The target is an Fe2OG dioxygenase domain-containing protein from Pseudomonadota, and the sequence shown may be a single domain of it. Its binding site is a largely hydrophobic patch of strands, bordered by loops and a short N-terminal helix.

Target sequence: MSYLSKLFRWERGKQKSGYDKMLLCWAKWPIKFDTYLLKFPQGSEIAPHTDQVDSGKHYRLNIVLKNADLGGEFICENPIFETKRIKLFRPDISEHQVSKVVKGERYLLSIGWFKEHFTSA

Starting minibinder, 88 residues: GEKILISVKDVDKDGEPVNLEITLSFIPQPDGKVVLGISINVNGISVENEPKPDEEEKLTKEEAKKLADELYQHVKKIFPNATKTKLN

Computed backbone of the complex, before any changes:
């Protein structure tokens, strides 16, 4: 599929969550990564979940650009690093969620990458 | 090649800076088209693609400029003080 046809365009995330995503940047080499702008309009949420992978490790760095006026809090088990605005975590093993946006809208950059696992004998 | 900088210098409601820079690079190709390079910096944190010529879709310059303007309009809607600047 052509990534250019999707670039800089809003797409709805998972149907029941109500958030939108916009692809800003991606690569396959030297590492596989994506970068999205995420929009959480009023009423959107993400239930607690993990995003398991078959192999390797999935890392995600979330950087808040604009908070909602009420709600829309990111909550994550065992983050690797966190500040008020920045969360680095493993979505493949750490349960995470976004509480319902009650008032306003939330925007953040979300940068994800994968690190392959080598199995040696 | 030609570069477009989309820049936001703002503060959130807690007074924390929001410095967002998106640089779109129009990398010239032999047939007169371009390949799009993208660099994003937010408060010192950077990501950048490095397009490979044989794997990347090519654009006319007009298509690339249209994409840059589309992105700028999205960013400006979120941050009204966003700017778009052509770099040499």
């Amino acid at each position: 599929m052509s990534y250019l046809s999707k670039l800089f365009r809003w797409e709805r995330g998972k149907q029941k969550s109500g958030y939108d995503k916009m692809l800003l940047c991606w690569a396959k080499w030297p590492i596989k990564f994506d970068t999205y702008l995420l929009k959480f309009p009023q009423g959107s949420e993400i239930a607690p979940h993990t995003d398991q992978v078959d192999s390797g490790k999935h890392y995600r760095l979330n950087i808040v650009l604009k908070n909602a006026d009420l709600g829309g809090e990111f909550i994550c088990e065992n983050p690797i690093f966190e500040t008020k605005r920045i969360k680095l975590f493993r979505p493949d093993i750490s349960e995470h969620q976004v509480s319902k946006v009650v008032k306003g809208e939330r925007y953040l950059l979300s940068i994800g990458w994968f690190k392959e696992h080598f199995t040696s004998a | 090649g030609e570069k477009i900088l989309i820049s936001v210098k703002d503060v959130d409601k807690d007074g924390e800076p929001v410095n967002l820079e998106i640089t779109l690079s129009f990398i010239p190709q032999p047939d007169g088209k371009v390949v799009l390079g993208i660099s994003i910096n937010v408060n010192g944190i950077s990501v950048e693609n490095e397009p490979k010529p044989d794997e990347e879709e090519k654009l006319t310059k007009e298509e690339a400029k249209k994409l840059a303007d589309e992105l700028y309009q999205h960013v400006k809607k979120i941050f009204p003080n966003a700017t778009k600047t052509k770099l040499n």

Every structure and outcome here reflects a computer's prediction of the interface rather than a laboratory measurement. Each design is made from, and compared with, the best one so far, called the template. Mutations are always in the binder.

## Design 1: position 71

Problem: Would L to E at position 71 be predicted to mature affinity?

Solution: No, it sharply erodes predicted affinity. In the template, L71 sits in the binder's helix and packs against target F8. With glutamate there, the binder has no reliable placement. Burying a charge against an aromatic ring is a likely cost.

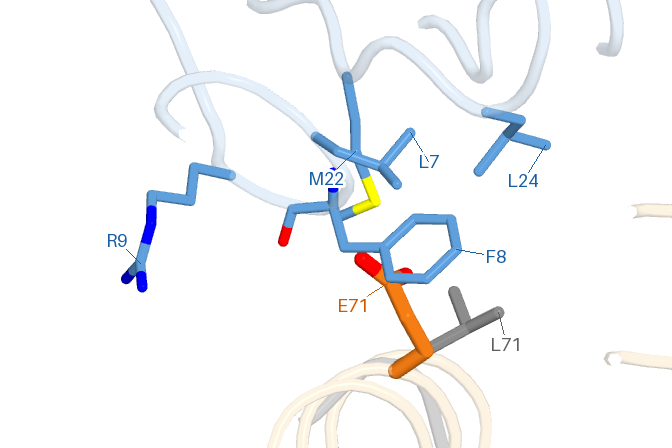
L to E at position 71, overlaid on the template's pose near target F8, M22 and L24, with the old side chain gray, the new one orange and target residues blue. Only one of the repeated predictions is pictured each time, with dashes for its possible hydrogen bonds; the discussion ignores those that don't recur across predictions.

## Design 2: position 47

Problem: Is predicted binding gained or reduced with V to W at position 47?

Solution: Greatly reduced. V47, on the binder's fourth strand, rests against target I111. The tryptophan design has no dependable pose, which suggests that the double ring is too large for this spot.

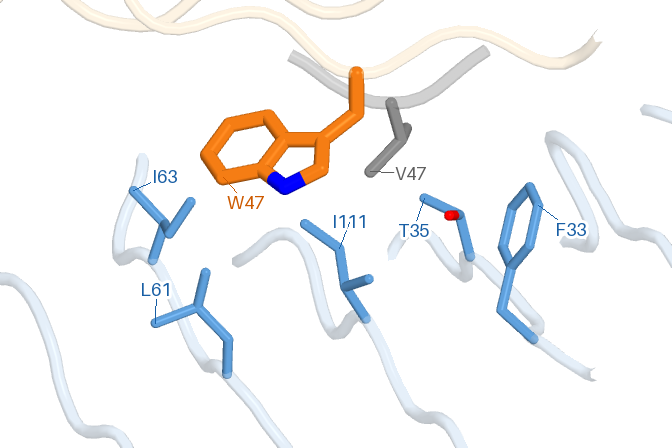
V to W at position 47, overlaid on the template's pose near target F33, T35 and I111.

## Design 3: positions 13, 20, 24 and 78

Problem: With K to F at position 13, L to A at 20, L to M at 24 and I to M at 78, is binding expected to be weaker or stronger?

Solution: Much weaker, most likely. The binder's loop residue K13 trades a salt bridge to target D69 and a hydrogen bond to the A68 backbone for packing on V64, N67 and R85. M78 reaches target W10 and L37 but loses the backbone bond to target K66. Binder M24 still meets target F8, while A20 gives up a faint touch on target L109. Binder E16 also loses its backbone bond to target R85. The new packing may not repay the lost polar bonds, but no one mutation can be blamed.

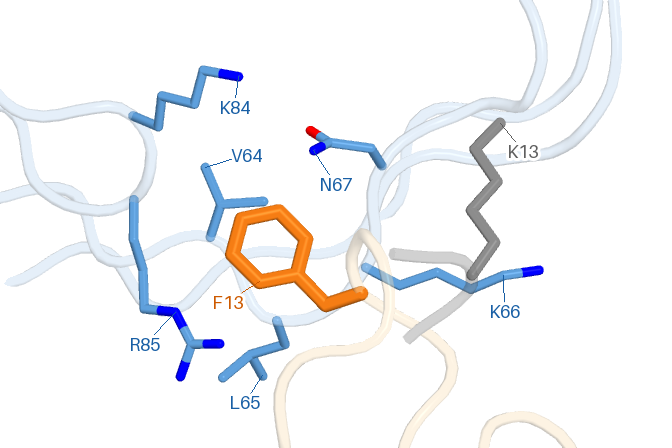
K to F at position 13 near target V64, N67 and R85, with the template overlaid on the new pose.

## Design 4: position 47

Problem: Would V to Y at position 47 count as affinity-maturing in the prediction?

Solution: No, predicted affinity falls steeply. Tyrosine keeps the contact with target I111 and adds T35, but binder E16 and P17 both lose their backbone bonds to target R85. The ring may push the binder out of position, consistent with the size problem suggested by tryptophan.

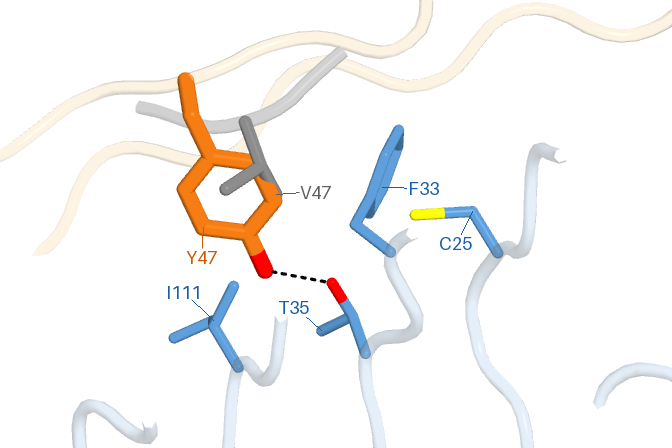
V to Y at position 47 near target T35 and I111.

## Design 5: positions 18, 52, 57 and 71

Problem: Is modelled binding gained or reduced with V to M at position 18, K to Q at 52, E to H at 57 and L to D at 71?

Solution: Heavily reduced, and the pose becomes uncertain. In the template, V18 grazes target L65 and R85, K52 lies against target W29, and E57 contacts target S2 and L4. D71 again puts an acid where leucine meets target F8. That could be enough, though the four effects cannot be separated.

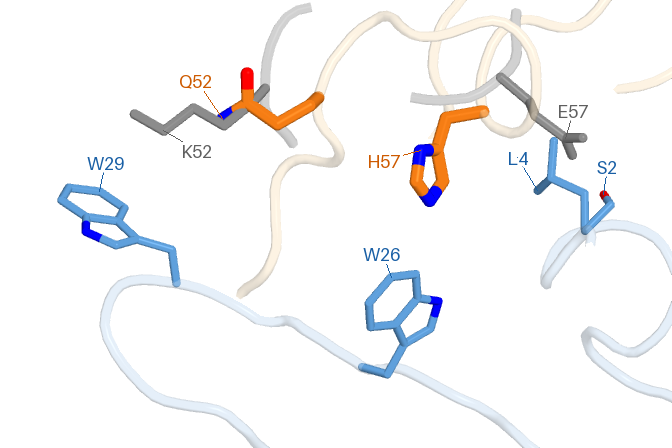
E to H at position 57 and K to Q at 52, overlaid on the template's pose near target S2, L4, W26 and W29.

## Design 6: positions 13, 17, 36 and 67

Problem: With K to A at position 13, P to G at 17, L to V at 36 and L to Q at 67, is predicted binding weaker or stronger?

Solution: Far weaker, most likely, with no trustworthy pose. Alanine cannot make K13's salt bridge to target D69, and glycine may loosen the strand where P17 bonds to target R85. Glutamine puts a polar group where L67 packs on target F8, and valine shortens a residue that only brushes target L7. Any of these could contribute.

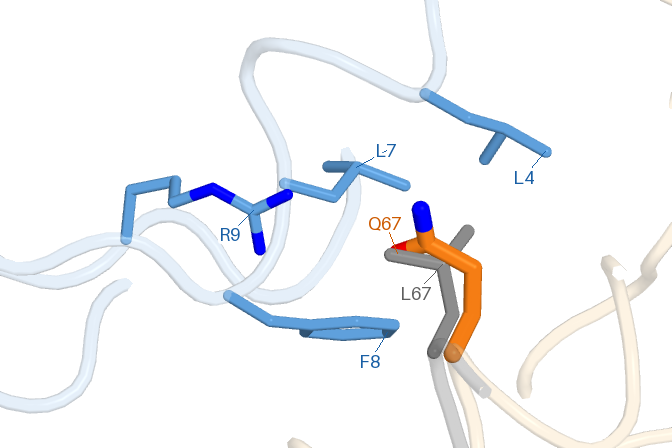
L to Q at position 67 near target L4, L7, F8 and R9.

## Design 7: position 70

Problem: Would E to R at position 70 be expected to mature affinity?

Solution: Yes, predicted affinity improves, and this design becomes the template. E70, in the binder's helix, forms a salt bridge with target R9. Arginine gives that up, but hydrogen-bonds to the backbone of target L7 and packs on F8 and R9. Its long side chain apparently fits this loop well enough to outweigh having two positive charges close together.

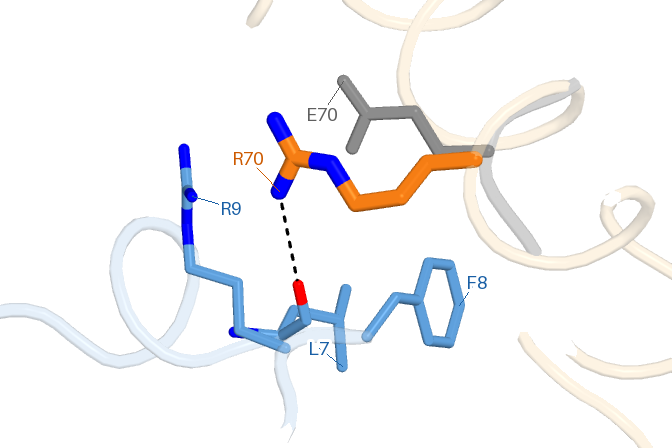
E to R at position 70 near target L7, F8 and R9.

## Design 8: positions 40, 52, 59 and 67

Problem: Is computed binding gained or reduced with I to Y at position 40, K to N at 52, L to V at 59 and L to K at 67?

Solution: Greatly reduced. Y40 still packs on target L24 and T35, and V59 on target L4. K67 keeps target F8 and adds packing and a hydrogen bond to L4. The shorter N52 nearly loses target W29, and binder K13 loses its salt bridge to target D69. With so much retained, the contacts do not explain the size of the drop.

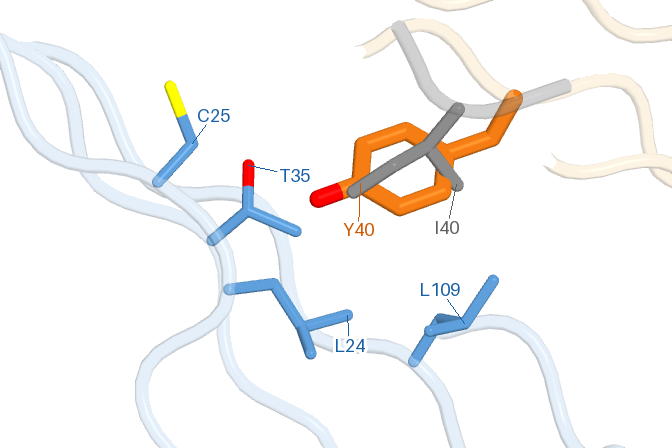
I to Y at position 40 near target L24, C25, T35 and L109.

## Design 9: position 71

Problem: Would the design with L to Y at position 71 be predicted to bind more weakly than the template, or more strongly?

Solution: Much more weakly, most likely. Leucine packs on target F8, whereas tyrosine leaves the binder without a convincing placement. Since acids and a large polar ring all fare badly here, the position seems to need both leucine's hydrophobicity and its size.

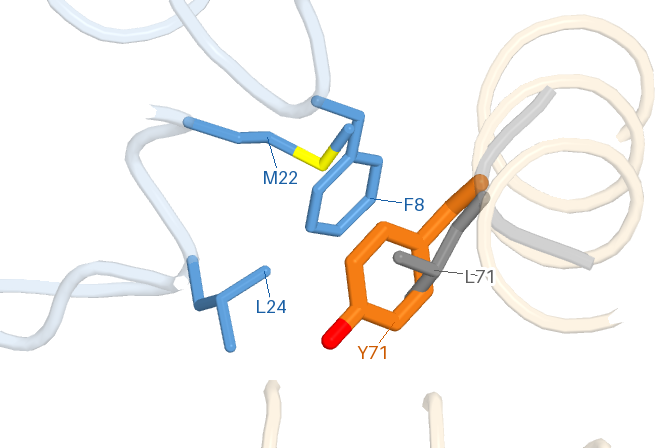
L to Y at position 71, overlaid on the template's pose near target F8, M22 and L24.

## Design 10: positions 13, 47, 74 and 79

Problem: Would K to A at position 13, V to F at 47, H to R at 74 and F to Y at 79 together mature predicted affinity?

Solution: No, they erode it severely, and no reliable pose remains. The mutations touch the template's contacts with target D69 (from K13), I111 (from V47), F8 and M22 (from H74), and L65 and K66 (from F79). Another aromatic at 47 is a reasonable suspect, but its effect is not isolated.

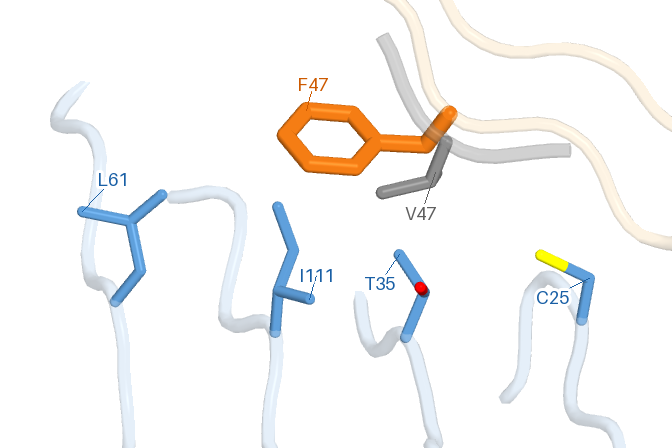
V to F at position 47, overlaid on the template's pose near target T35, L61 and I111.

## Design 11: position 48

Problem: Is predicted binding gained or reduced with E to T at position 48?

Solution: Neither; it is about unchanged, so the template stays. Both side chains on this strand only graze target F33, and a few contacts shift elsewhere. Position 48 probably contributes little to the interface.

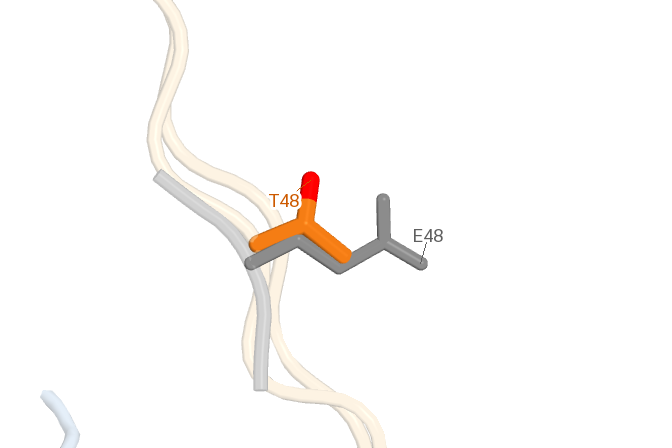
E to T at position 48, with no target residue close enough to be drawn.

## Design 12: position 14

Problem: With D to N at position 14, is binding expected to be weaker or stronger?

Solution: Much weaker, most likely. D14, in a binder loop, lightly touches target K84, while asparagine makes no lasting contact. Neighboring K13 swaps its salt bridge to target D69 for a hydrogen bond to the A68 backbone. The negative charge may help hold this loop beside the target's lysine, although so faint a contact hardly accounts for the whole drop.

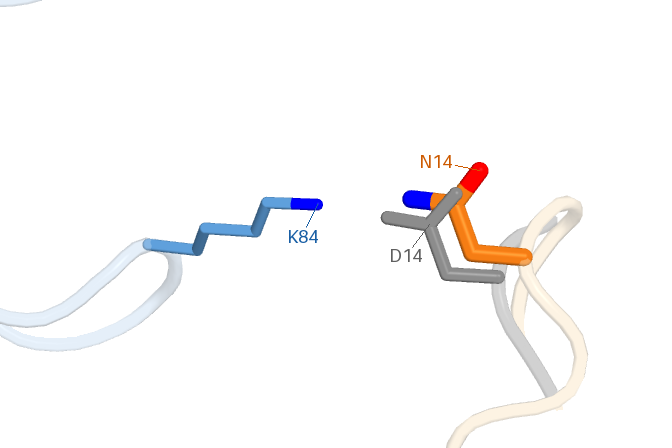
D to N at position 14 near target K84.

## Design 13: position 49

Problem: Would N to R at position 49 be an affinity-maturing mutation in the prediction?

Solution: Yes, predicted affinity rises, and R49 joins R70 in the template. N49, on the fourth strand, only skims target W26 and F33. Arginine packs on both and on C25, and hydrogen-bonds to the W26 backbone. Its reach probably lets it cover the aromatic surface and find a polar partner, even as binder E57 and L59 lose contact with target L4.

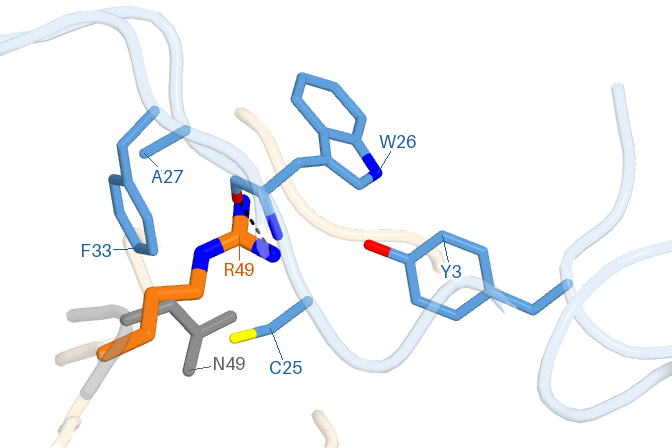
N to R at position 49 near target C25, W26, A27 and F33.

## Design 14: positions 16, 18, 52 and 74

Problem: Is modelled binding gained or reduced with E to D at position 16, V to L at 18, K to R at 52 and H to N at 74?

Solution: Gained, and all four mutations enter the template. On the second strand, two marginal contacts firm up: D16 makes a backbone bond and a salt bridge to target R85, and L18 packs on target L65 and R85. Binder D12 also gains a salt bridge to target K84. R52 still lies against target W29, and N74 keeps histidine's hydrogen bond to the target F8 backbone and its packing on M22. The tighter fit around R85 is a plausible cause, but the credit belongs to the set.

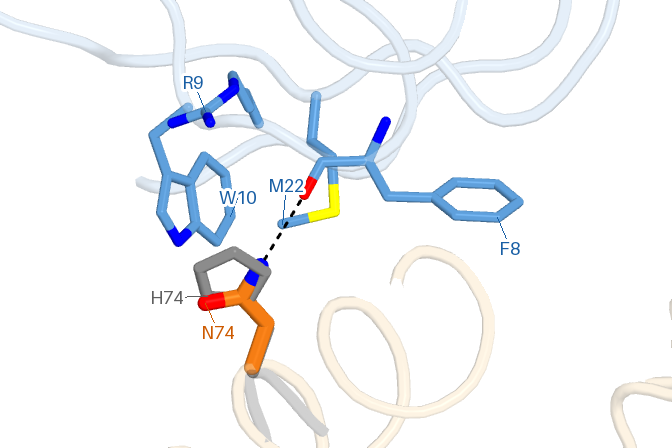
H to N at position 74 near target F8, R9, W10 and M22.

## Design 15: position 36

Problem: Would the design with L to I at position 36 be predicted to bind more weakly or more strongly?

Solution: Probably neither; the two are roughly equal, and the template keeps leucine. L36, on the third strand, packs on target F8, while isoleucine makes no consistent contact. This particular contact appears dispensable, perhaps because several other binder residues surround the ring.

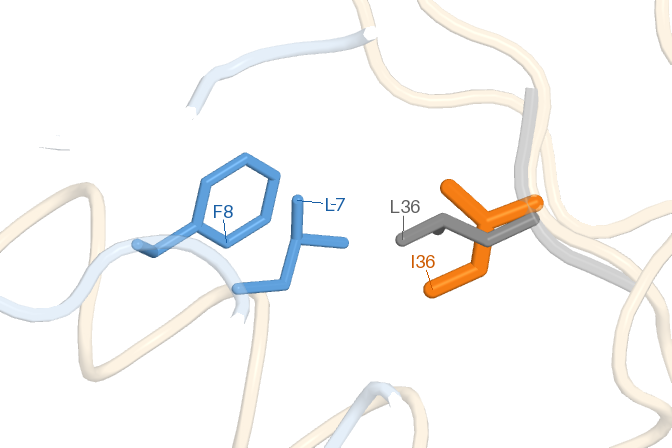
L to I at position 36 near target L7 and F8.

## Design 16: position 79

Problem: Would F to Y at position 79 be expected to mature affinity?

Solution: No, it erodes predicted affinity. F79, in the loop after the helix, packs on target L65 and K66. Tyrosine keeps K66 but exchanges the L65 packing for a hydrogen bond to that residue's backbone. The bond may not compensate for burying a hydroxyl and losing hydrophobic contact.

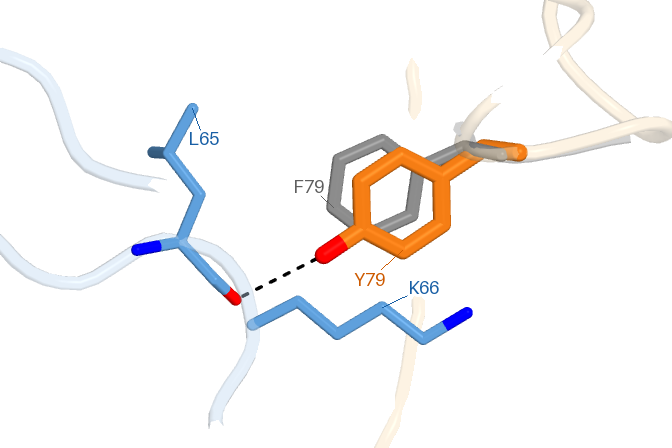
F to Y at position 79 near target L65 and K66.

## The resulting binder

Design 14 is the best overall, and is predicted to bind far better than the start, with a confidently modelled interface. It carries D16, L18, R49, R52, R70 and N74.

Final sequence: GEKILISVKDVDKDGDPLNLEITLSFIPQPDGKVVLGISINVNGISVEREPRPDEEEKLTKEEAKKLADRLYQNVKKIFPNATKTKLN

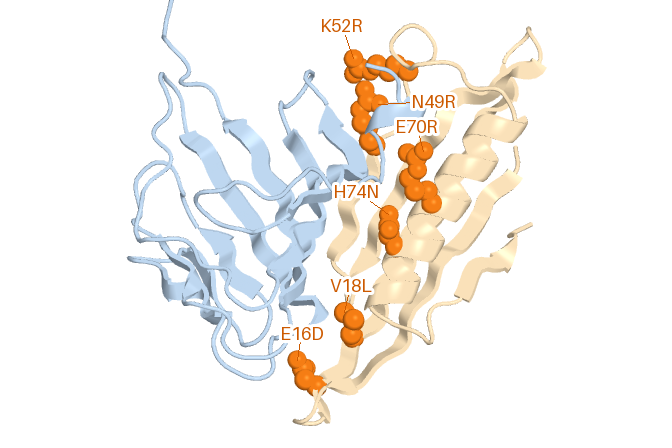
The whole final complex, with the target pale blue, the binder pale orange and the side chains that differ from the start as orange spheres.

## What the target wants

The predictions favor a hydrophobic core of well-fitted side chains. Binder L24, I38, L67 and L71 surround target F8, while I40, V42, I45 and V47 cover the target's strands. Leucine is favored at 71, a small branched residue at 47, and phenylalanine at 79 against target L65.

At the rim, the predictions favor arginines at 49 and 70, which both pack and hydrogen-bond to the target's backbone. Near target K84 and R85, they favor keeping the acid at 14. D16, L18, R52 and N74 are supported only as a group, while 36 and 48 tolerate the substitutions tried singly.

The predictions argue against acids or tyrosine at 71, aromatics at 47, a hydroxyl on the ring at 79, and neutralizing 14. They also caution against judging by one contact: a design can add a hydrogen bond and fare worse, or give up a salt bridge and fare better.